Engineer: The target is an AbiTii domain-containing protein from Alphaproteobacteria: MSLLDDIIKAITETDEKTSSILRKCLVLAYQLKNDTLKAWVSKELNGYDRDEPDLPDFRRVGAPARGLFIGAFQQINDQPIPSALLKPEHQHFAETAMLTQPLVAYEAQDPTKNASIPWPANLVILYQSTFFDGDMAGTPRTFAGLDCRRGSYPHADFRT

The starting design is a 73-residue minibinder: MNAADLLEHLSTRQYRPLMRLLGKPLAPELDEEGAALFREFFEEVDEDEDMSDEEFKEKMRAFAEKLREALER

Computed backbone of the complex, before any changes:
Amino acid sequence: MSLLDDIIKAITETDEKTSSILRKCLVLAYQLKNDTLKAWVSKELNGYDRDEPDLPDFRRVGAPARGLFIGAFQQINDQPIPSALLKPEHQHFAETAMLTQPLVAYEAQDPTKNASIPWPANLVILYQSTFFDGDMAGTPRTFAGLDCRRGSYPHADFRT
Amino acid sequence: MNAADLLEHLSTRQYRPLMRLLGKPLAPELDEEGAALFREFFEEVDEDEDMSDEEFKEKMRAFAEKLREALER
């Protein structure tokens, strides 16, 4: 009872971090022997594997890809990278961001910084010759931003 | 979007599965008033498919206040 009251009180506090609330929920899950709640809260607190098949839909956000491209005599900032340039198996790198980190990692970030995820190095190398016929070196990033599509939520939320 | 916007996105959406997972194990710990509050909250949230993040947080906090009052009786 007192732990439940603490959780509900924490939910009503505007300055309470969600990670603190989830830690209380984890203790409650152990007290209630609720394996489903325990497993989910643990993943949210500790993070998901990079290739997690059960990544919750809300951790998959619509996200365009953009790059910094540097050539011999010019630099192009924030150049959009259309998903159509990528093979089908890679198009998600220009369409979605997978948020797999522990919640505290996101809480610790500079709040004013753009939220983005760099492409894996092997993906960058694979597509290097595609960027401006190989004339410019690219540093692609996937930007976790609903604003790129007028703030739309990922399509998966509309399936159900 | 900046990191603050991303954190707000995550925190808002984490509460939906959290509240669903709390409702089932809390039923034995709640009286009928508390159980009805959970049902009312989820009915309202599930019926509004266009609910904004700000509206969801407002409704969640209002629900939490009602539940807290019911538990204190």

Where does it sit?

Analyst: The binder's first helix runs from the target loop around Pro111, past Leu99, Tyr106 and Phe58, to Trp40 and Leu32. Its third helix lies against the target's N-terminal helix, around Ile8 and Thr12. Every structure and outcome here comes from a model's prediction for each variant, with nothing measured.

Engineer: The first round is R13T/Q14N. Both original binder residues touch target Phe58, and Gln14 also meets Leu103 and hydrogen-bonds to Glu44. What happens?

Analyst: It ranks worse than the start, with no reliable placement on the target. Both side chains are shorter, so they may fail to reach those partners.

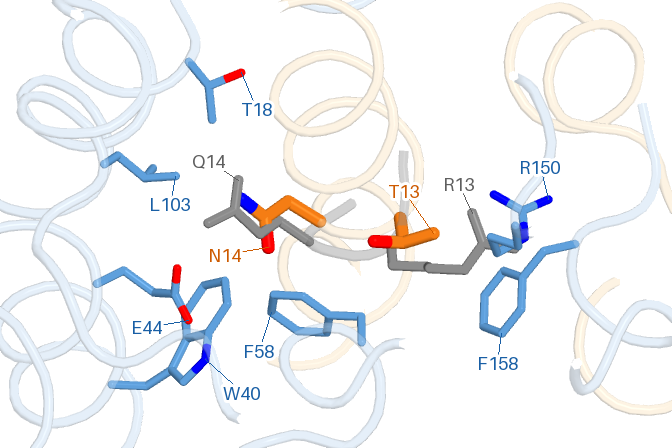
R13T/Q14N near target Phe58, Glu44 and Leu103, with old side chains gray, new ones orange and target residues blue. Only one of the repeated predictions is pictured each time, with dashes for its possible hydrogen bonds; a bond that most other predictions lack is treated as absent in the text.

Engineer: What about A4L/R61K? Binder Ala4 rests on target Pro111 and makes a backbone hydrogen bond to it, while Arg61 touches target Thr14.

Analyst: The modelled interface deteriorates. Leu4 still meets Pro111 but lacks the hydrogen bond, and Lys61 only grazes target Ile11 and Thr12. Those losses may outweigh a new salt bridge between binder Arg68 and target Glu13.

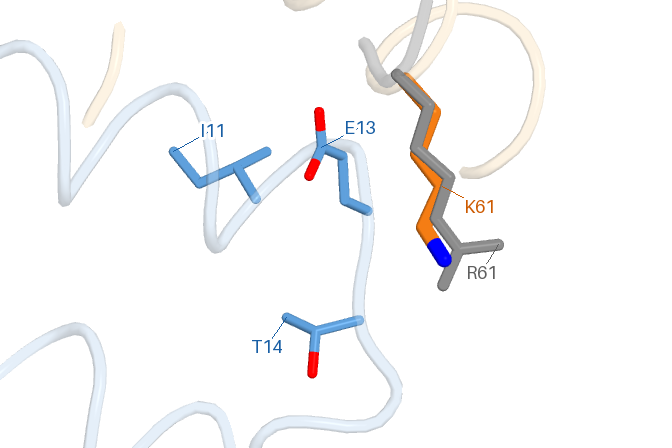
R61K beside target Ile11, Glu13 and Thr14.

Engineer: In L6E/E72R, binder Leu6 starts out against target Leu99, Tyr106, Ala115 and Ala144, and Glu72 has no lasting contact. How does that fare?

Analyst: It is predicted to be severely damaging, and the binder's position becomes uncertain. Putting a carboxylate in that nonpolar patch is the likelier cause, since burying a charge strips it of water.

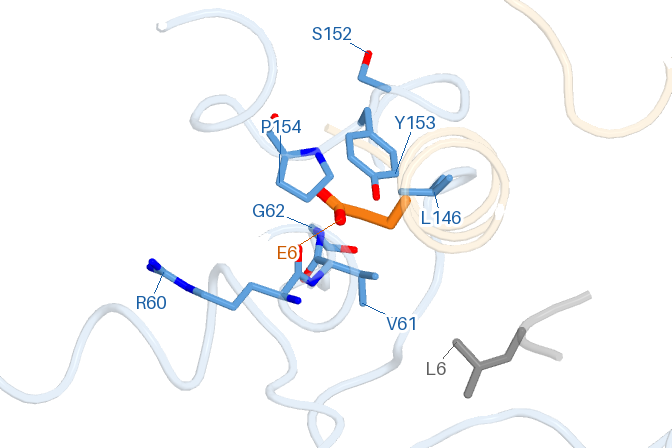
L6E laid onto the earlier design's pose, near target Val61, Leu146 and Tyr153.

Engineer: And L6Y/L21A? That changes the same leucine, plus binder Leu21, which lies on target Leu37 and Trp40.

Analyst: This is expected to hurt, and no dependable arrangement emerges. Tyrosine may fit the patch poorly, while alanine would leave much of Leu21's nonpolar footprint uncovered.

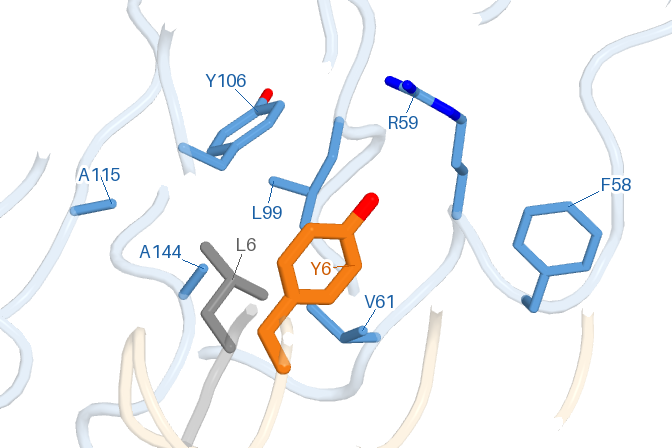
L6Y among target Leu99, Tyr106, Ala115 and Ala144.

Engineer: Take M1S/R13K. Binder Met1 touches target Ala144, Gly145 and Leu146, with a backbone hydrogen bond to Ala115. Arg13 leans on target Phe58.

Analyst: The modelled interface improves, making this the running best. Lys13 keeps the Phe58 contact, plausibly through its long hydrocarbon stem, while Ser1 just brushes target Asn114, Gly145 and Leu146. Binder Leu22 picks up target Cys25, but the contacts don't clearly explain the gain.

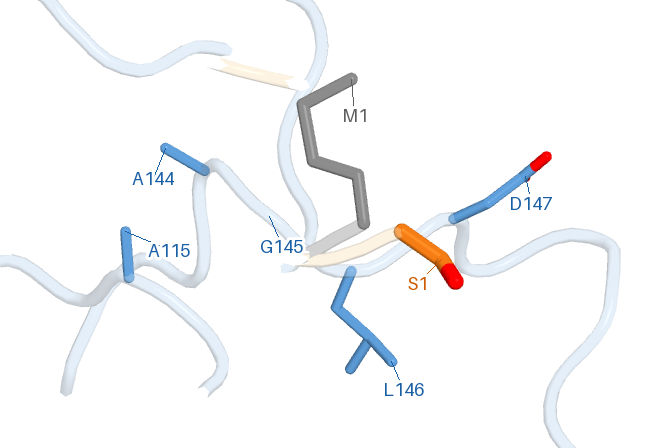
M1S beside target Ala115, Ala144, Gly145 and Leu146.

Engineer: On that background, what does F63W/E65R do? Binder Phe63 has no consistent partner on the target, and Glu65 touches target Thr12.

Analyst: It ranks far worse, without a trustworthy docking. The larger ring could disturb the binder's own packing, or the charge reversal could be unfavorable near target Lys9.

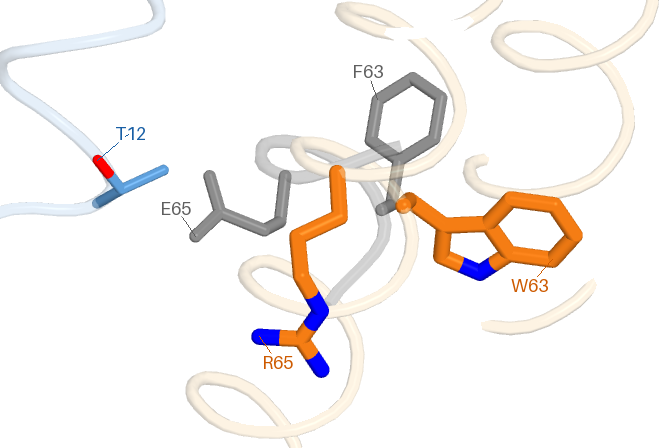
F63W/E65R laid onto the earlier design's pose, near target Thr12.

Engineer: Consider A3S/L10K. Binder Ala3 contacts target Gln109 and Pro111 and makes a backbone hydrogen bond to Lys113. Leu10 sits among target Phe58, Leu99 and Tyr106.

Analyst: The modelled interface deteriorates sharply, leaving no clear pose. A charged lysine in that hydrophobic cluster is the stronger suspect, though the serine isn't tested separately.

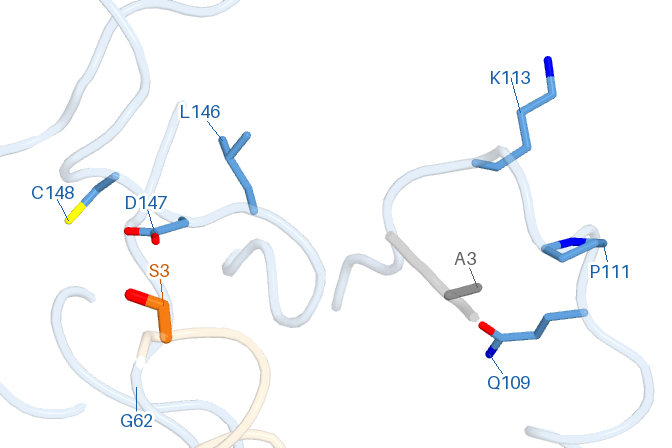
A3S laid onto the earlier design's pose, near target Gln109, Pro111 and Lys113.

Engineer: How about K13D/L71F, where binder Lys13 touches target Phe58 and Leu71 touches target Leu4?

Analyst: That is expected to hurt badly, and the model cannot settle the complex. Aspartate, like the earlier threonine, probably lacks the reach to lie along Phe58. The bulkier Phe71 may also contribute.

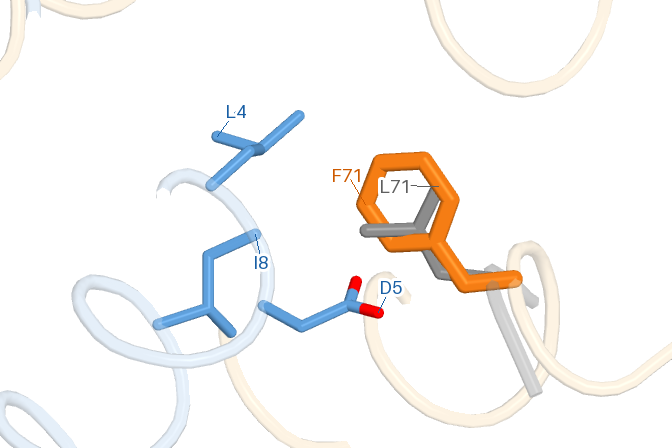
L71F laid onto the earlier design's pose, near target Leu4, Asp5 and Ile8.

Engineer: Then S1E/L21I. Binder Ser1 skims the target loop at Gly145 and Leu146, and Leu21 covers target Leu37 and Trp40.

Analyst: It ranks far worse, with the placement unresolved. Glutamate might be repelled by nearby target Asp147. Isoleucine stays nonpolar, but branching next to the backbone could spoil the fit.

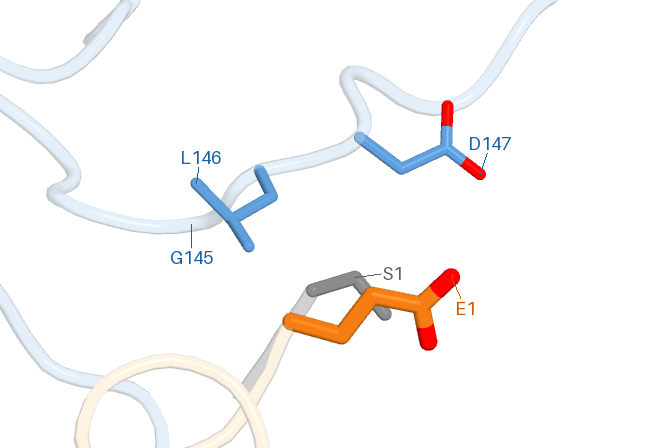
S1E beside target Gly145, Leu146 and Asp147.

Engineer: What follows from N2I/E29Y? Binder Asn2 lightly touches the target from Pro111 to Asn114, and Glu29 meets target Leu32.

Analyst: The pair is predicted to be very damaging and yields no credible pose. Isoleucine offers that largely polar loop no side-chain hydrogen bonds, and tyrosine adds bulk near Leu32. Either could matter.

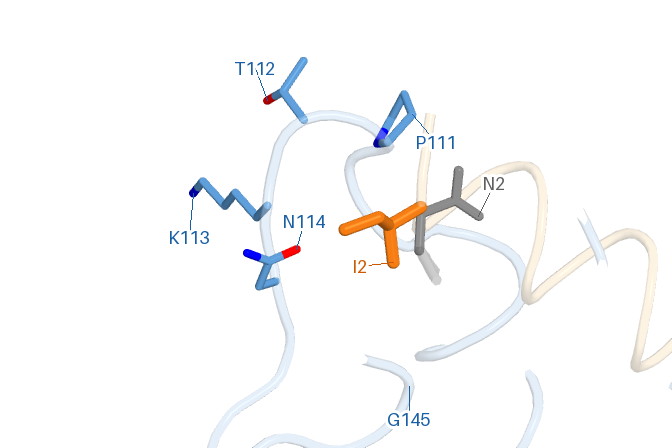
N2I beside target Pro111, Thr112, Lys113 and Asn114.

Engineer: In L6F/L71A, the outgoing binder Leu6 contacts target Leu99, Tyr106 and Ala144, and Leu71 contacts target Leu4. Where does that land?

Analyst: Far worse than the running best, with no secure docking. A rigid ring may not substitute for leucine's shape even when it is nonpolar, and Ala71 probably falls short of Leu4.

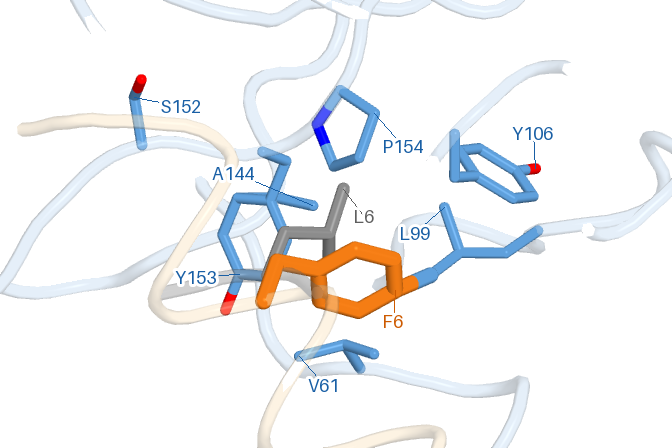
L6F near target Val61, Leu99, Tyr106 and Ala144.

Engineer: What of M60D/E65L? Binder Met60 lies on target Ile11, and Glu65 on target Thr12.

Analyst: The modelled interface deteriorates greatly, and the binder's location is unclear. Aspartate would set a short, charged group against nonpolar Ile11, although losing Glu65 could also count.

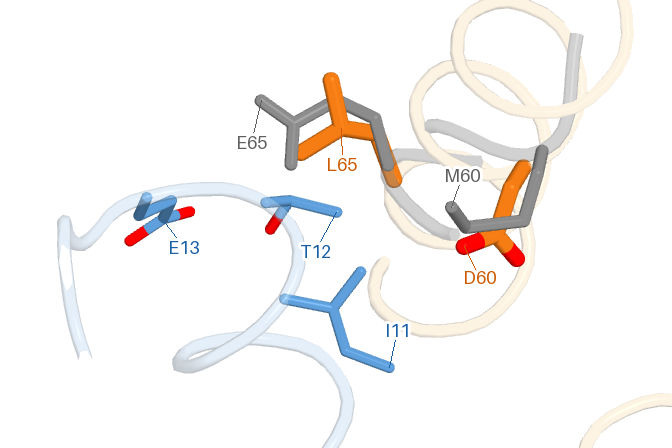
M60D/E65L near target Ile11, Thr12 and Glu13.

Engineer: And H9N/E29T? Binder His9 hydrogen-bonds to the backbone of target Phe58 and touches Val61, while Glu29 meets target Leu32.

Analyst: It is expected to hurt considerably, and no firm pose results. Asparagine can form hydrogen bonds, but perhaps not with histidine's reach and geometry. Threonine also tends to suit a helix less than glutamate does.

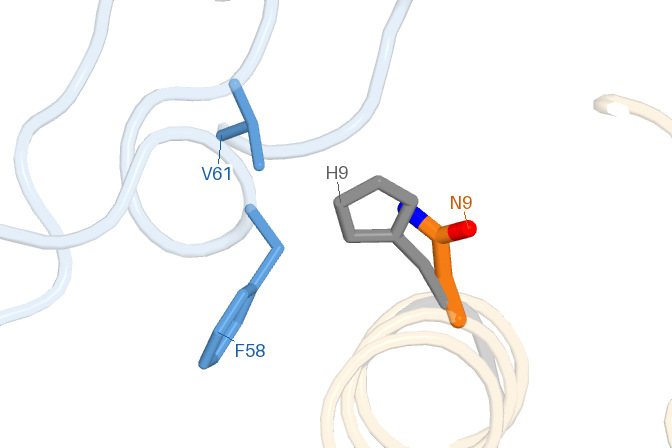
H9N beside target Phe58 and Val61.

Engineer: Take P17K/A27I. Binder Pro17 rests against target Trp40, and Ala27 makes no regular target contact.

Analyst: This is predicted to be advantageous and becomes the running best. Lys17 keeps the Trp40 contact, and Ile27 stays off the target. Binder Gln14 now also meets Trp40, and Leu21 gains target Thr36 and a backbone hydrogen bond to Asn34, though Leu6 loses some packing. Removing a mid-helix proline may let the helix seat better, but Ile27 could act indirectly.

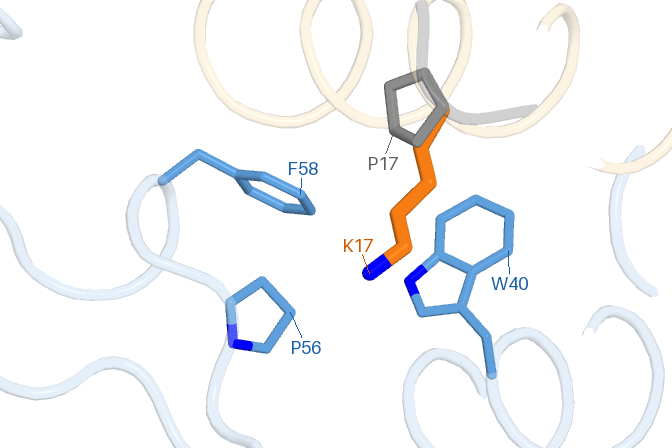
P17K near target Trp40, Pro56 and Phe58.

Engineer: From there, what about L6Y/L26W? Binder Leu6 now touches target Leu99, and Leu26 touches target Leu4.

Analyst: It ranks worse. Tyr6 meets target Ala144 and Gly145 instead of Leu99, and Trp26 finds no stable partner. Binder His9 loses its hydrogen bond to Phe58 and Leu10 loses Tyr106, suggesting that the added bulk unsettles neighboring contacts.

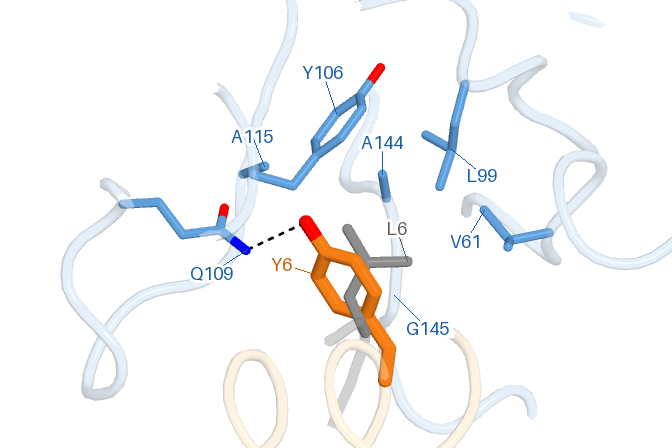
L6Y among target Leu99, Tyr106, Ala144 and Gly145.

Engineer: How does L7A/L22Q fare? Binder Leu7 lies against target Tyr106 and Glu107, and Leu22 against target Leu28 and Leu37.

Analyst: It is predicted to be highly damaging, with no convincing placement. One leucine shrinks and the other turns polar, probably weakening hydrophobic packing at two separate sites.

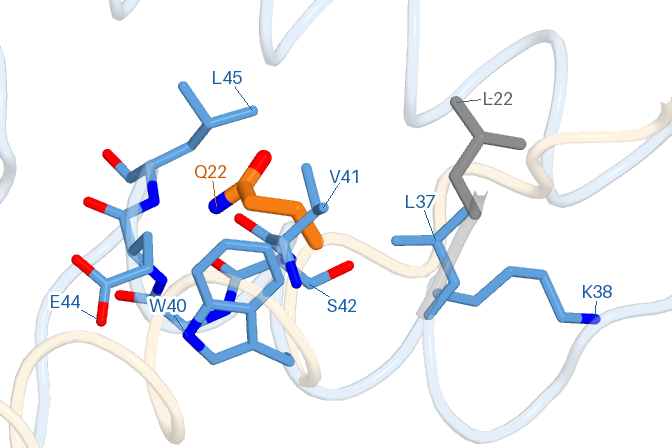
L22Q laid onto the earlier design's pose, near target Leu37, Trp40 and Val41.

Engineer: Consider Q14W/E65H. Binder Gln14 contacts target Thr18, Trp40, Phe58 and Leu103 and hydrogen-bonds to Glu44. Glu65 touches target Thr12.

Analyst: The modelled interface deteriorates. Trp14 spreads over target Thr18, Ile21, Leu22, Cys25, Trp40 and Glu44, but gives up the hydrogen bond, Phe58 and Leu103. His65 has no persistent contact. The broader packing apparently fails to repay these losses.

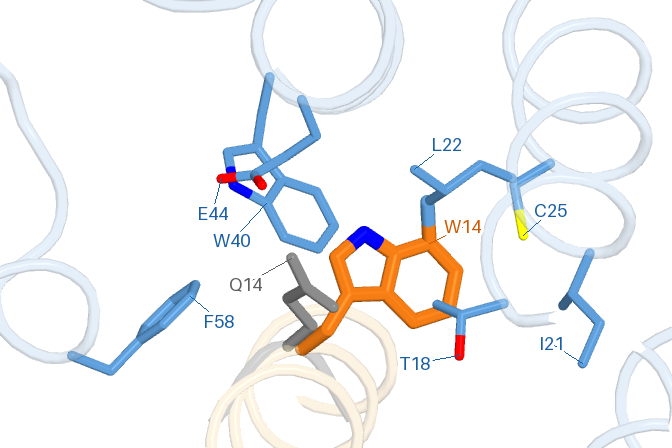
Q14W among target Ile21, Cys25, Trp40, Glu44 and Phe58.

Engineer: And S1M/Q14F? It replaces that same glutamine, along with binder Ser1, whose backbone now hydrogen-bonds to target Ala115.

Analyst: This ranks far worse. Met1 keeps the backbone bond and touches target Leu146. Phe14 meets target Leu22, Cys25, Trp40, Val41 and Glu44 but cannot hydrogen-bond to the glutamate, and the binder shifts position. Together with the asparagine and tryptophan variants, this suggests glutamine's length and polar tip both matter.

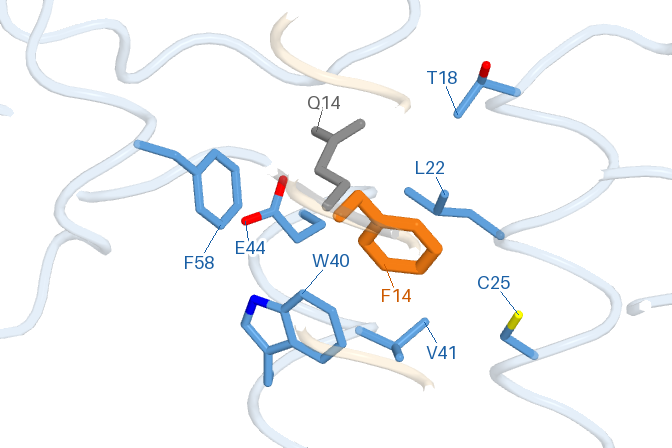
Q14F among target Leu22, Cys25, Trp40, Val41 and Glu44.

Engineer: What does N2S/P25A do? Binder Asn2 only skims target Pro111 through Ala115 and Leu146, and Pro25 currently lacks a steady contact.

Analyst: It is expected to help, and becomes the running best. Ser2 hydrogen-bonds to target Asn114 and the Ala115 backbone, and touches Leu146. Ala25 meets target Asn34, while binder Tyr15 gains a hydrogen bond to target Thr18. A small hydroxyl seems to fit the loop, and removing another proline may steady the helix, but their shares can't be separated.

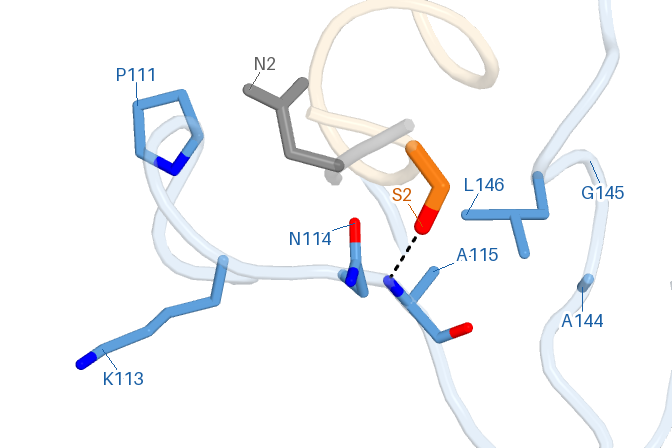
N2S beside target Asn114, Ala115 and Leu146.

Engineer: Which design is best overall?

Analyst: That one, carrying M1S/N2S/R13K/P17K/P25A/A27I. It ranks far better than the start, and its predicted interface is confident. Its sequence is: SSAADLLEHLSTKQYRKLMRLLGKALIPELDEEGAALFREFFEEVDEDEDMSDEEFKEKMRAFAEKLREALER

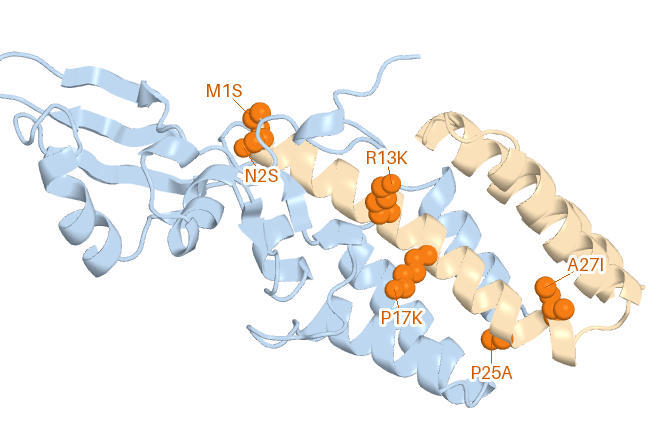
The whole final complex, with the target pale blue, the binder pale orange and side chains differing from the start as orange spheres.

Engineer: So what does this target want from a binder?

Analyst: Substitutions come in pairs, so single-position preferences are inferences. The predictions favor a leucine-rich first helix: binder Leu6, Leu7 and Leu10 on the target's Leu99 and Tyr106 patch, and Leu18, Leu21 and Leu22 across its Cys25, Leu28, Leu37 and Trp40 surface. Between them, they favor binder His9 bonding to the target's Phe58 backbone, a long stem at position 13 against that ring, and Gln14 reaching target Glu44.

Small polar residues at binder positions 1 and 2 suit the target loop around Asn114, and the better designs replace the prolines at 17 and 25. On the third helix, nonpolar Met60 and Leu71 cover the target's N-terminal helix, and every variant lacking Glu65 ranks worse. The predictions disfavor charges at binder positions 6, 10 and 60, aromatic rings at 6 and 14, and shortened side chains where leucines meet the target.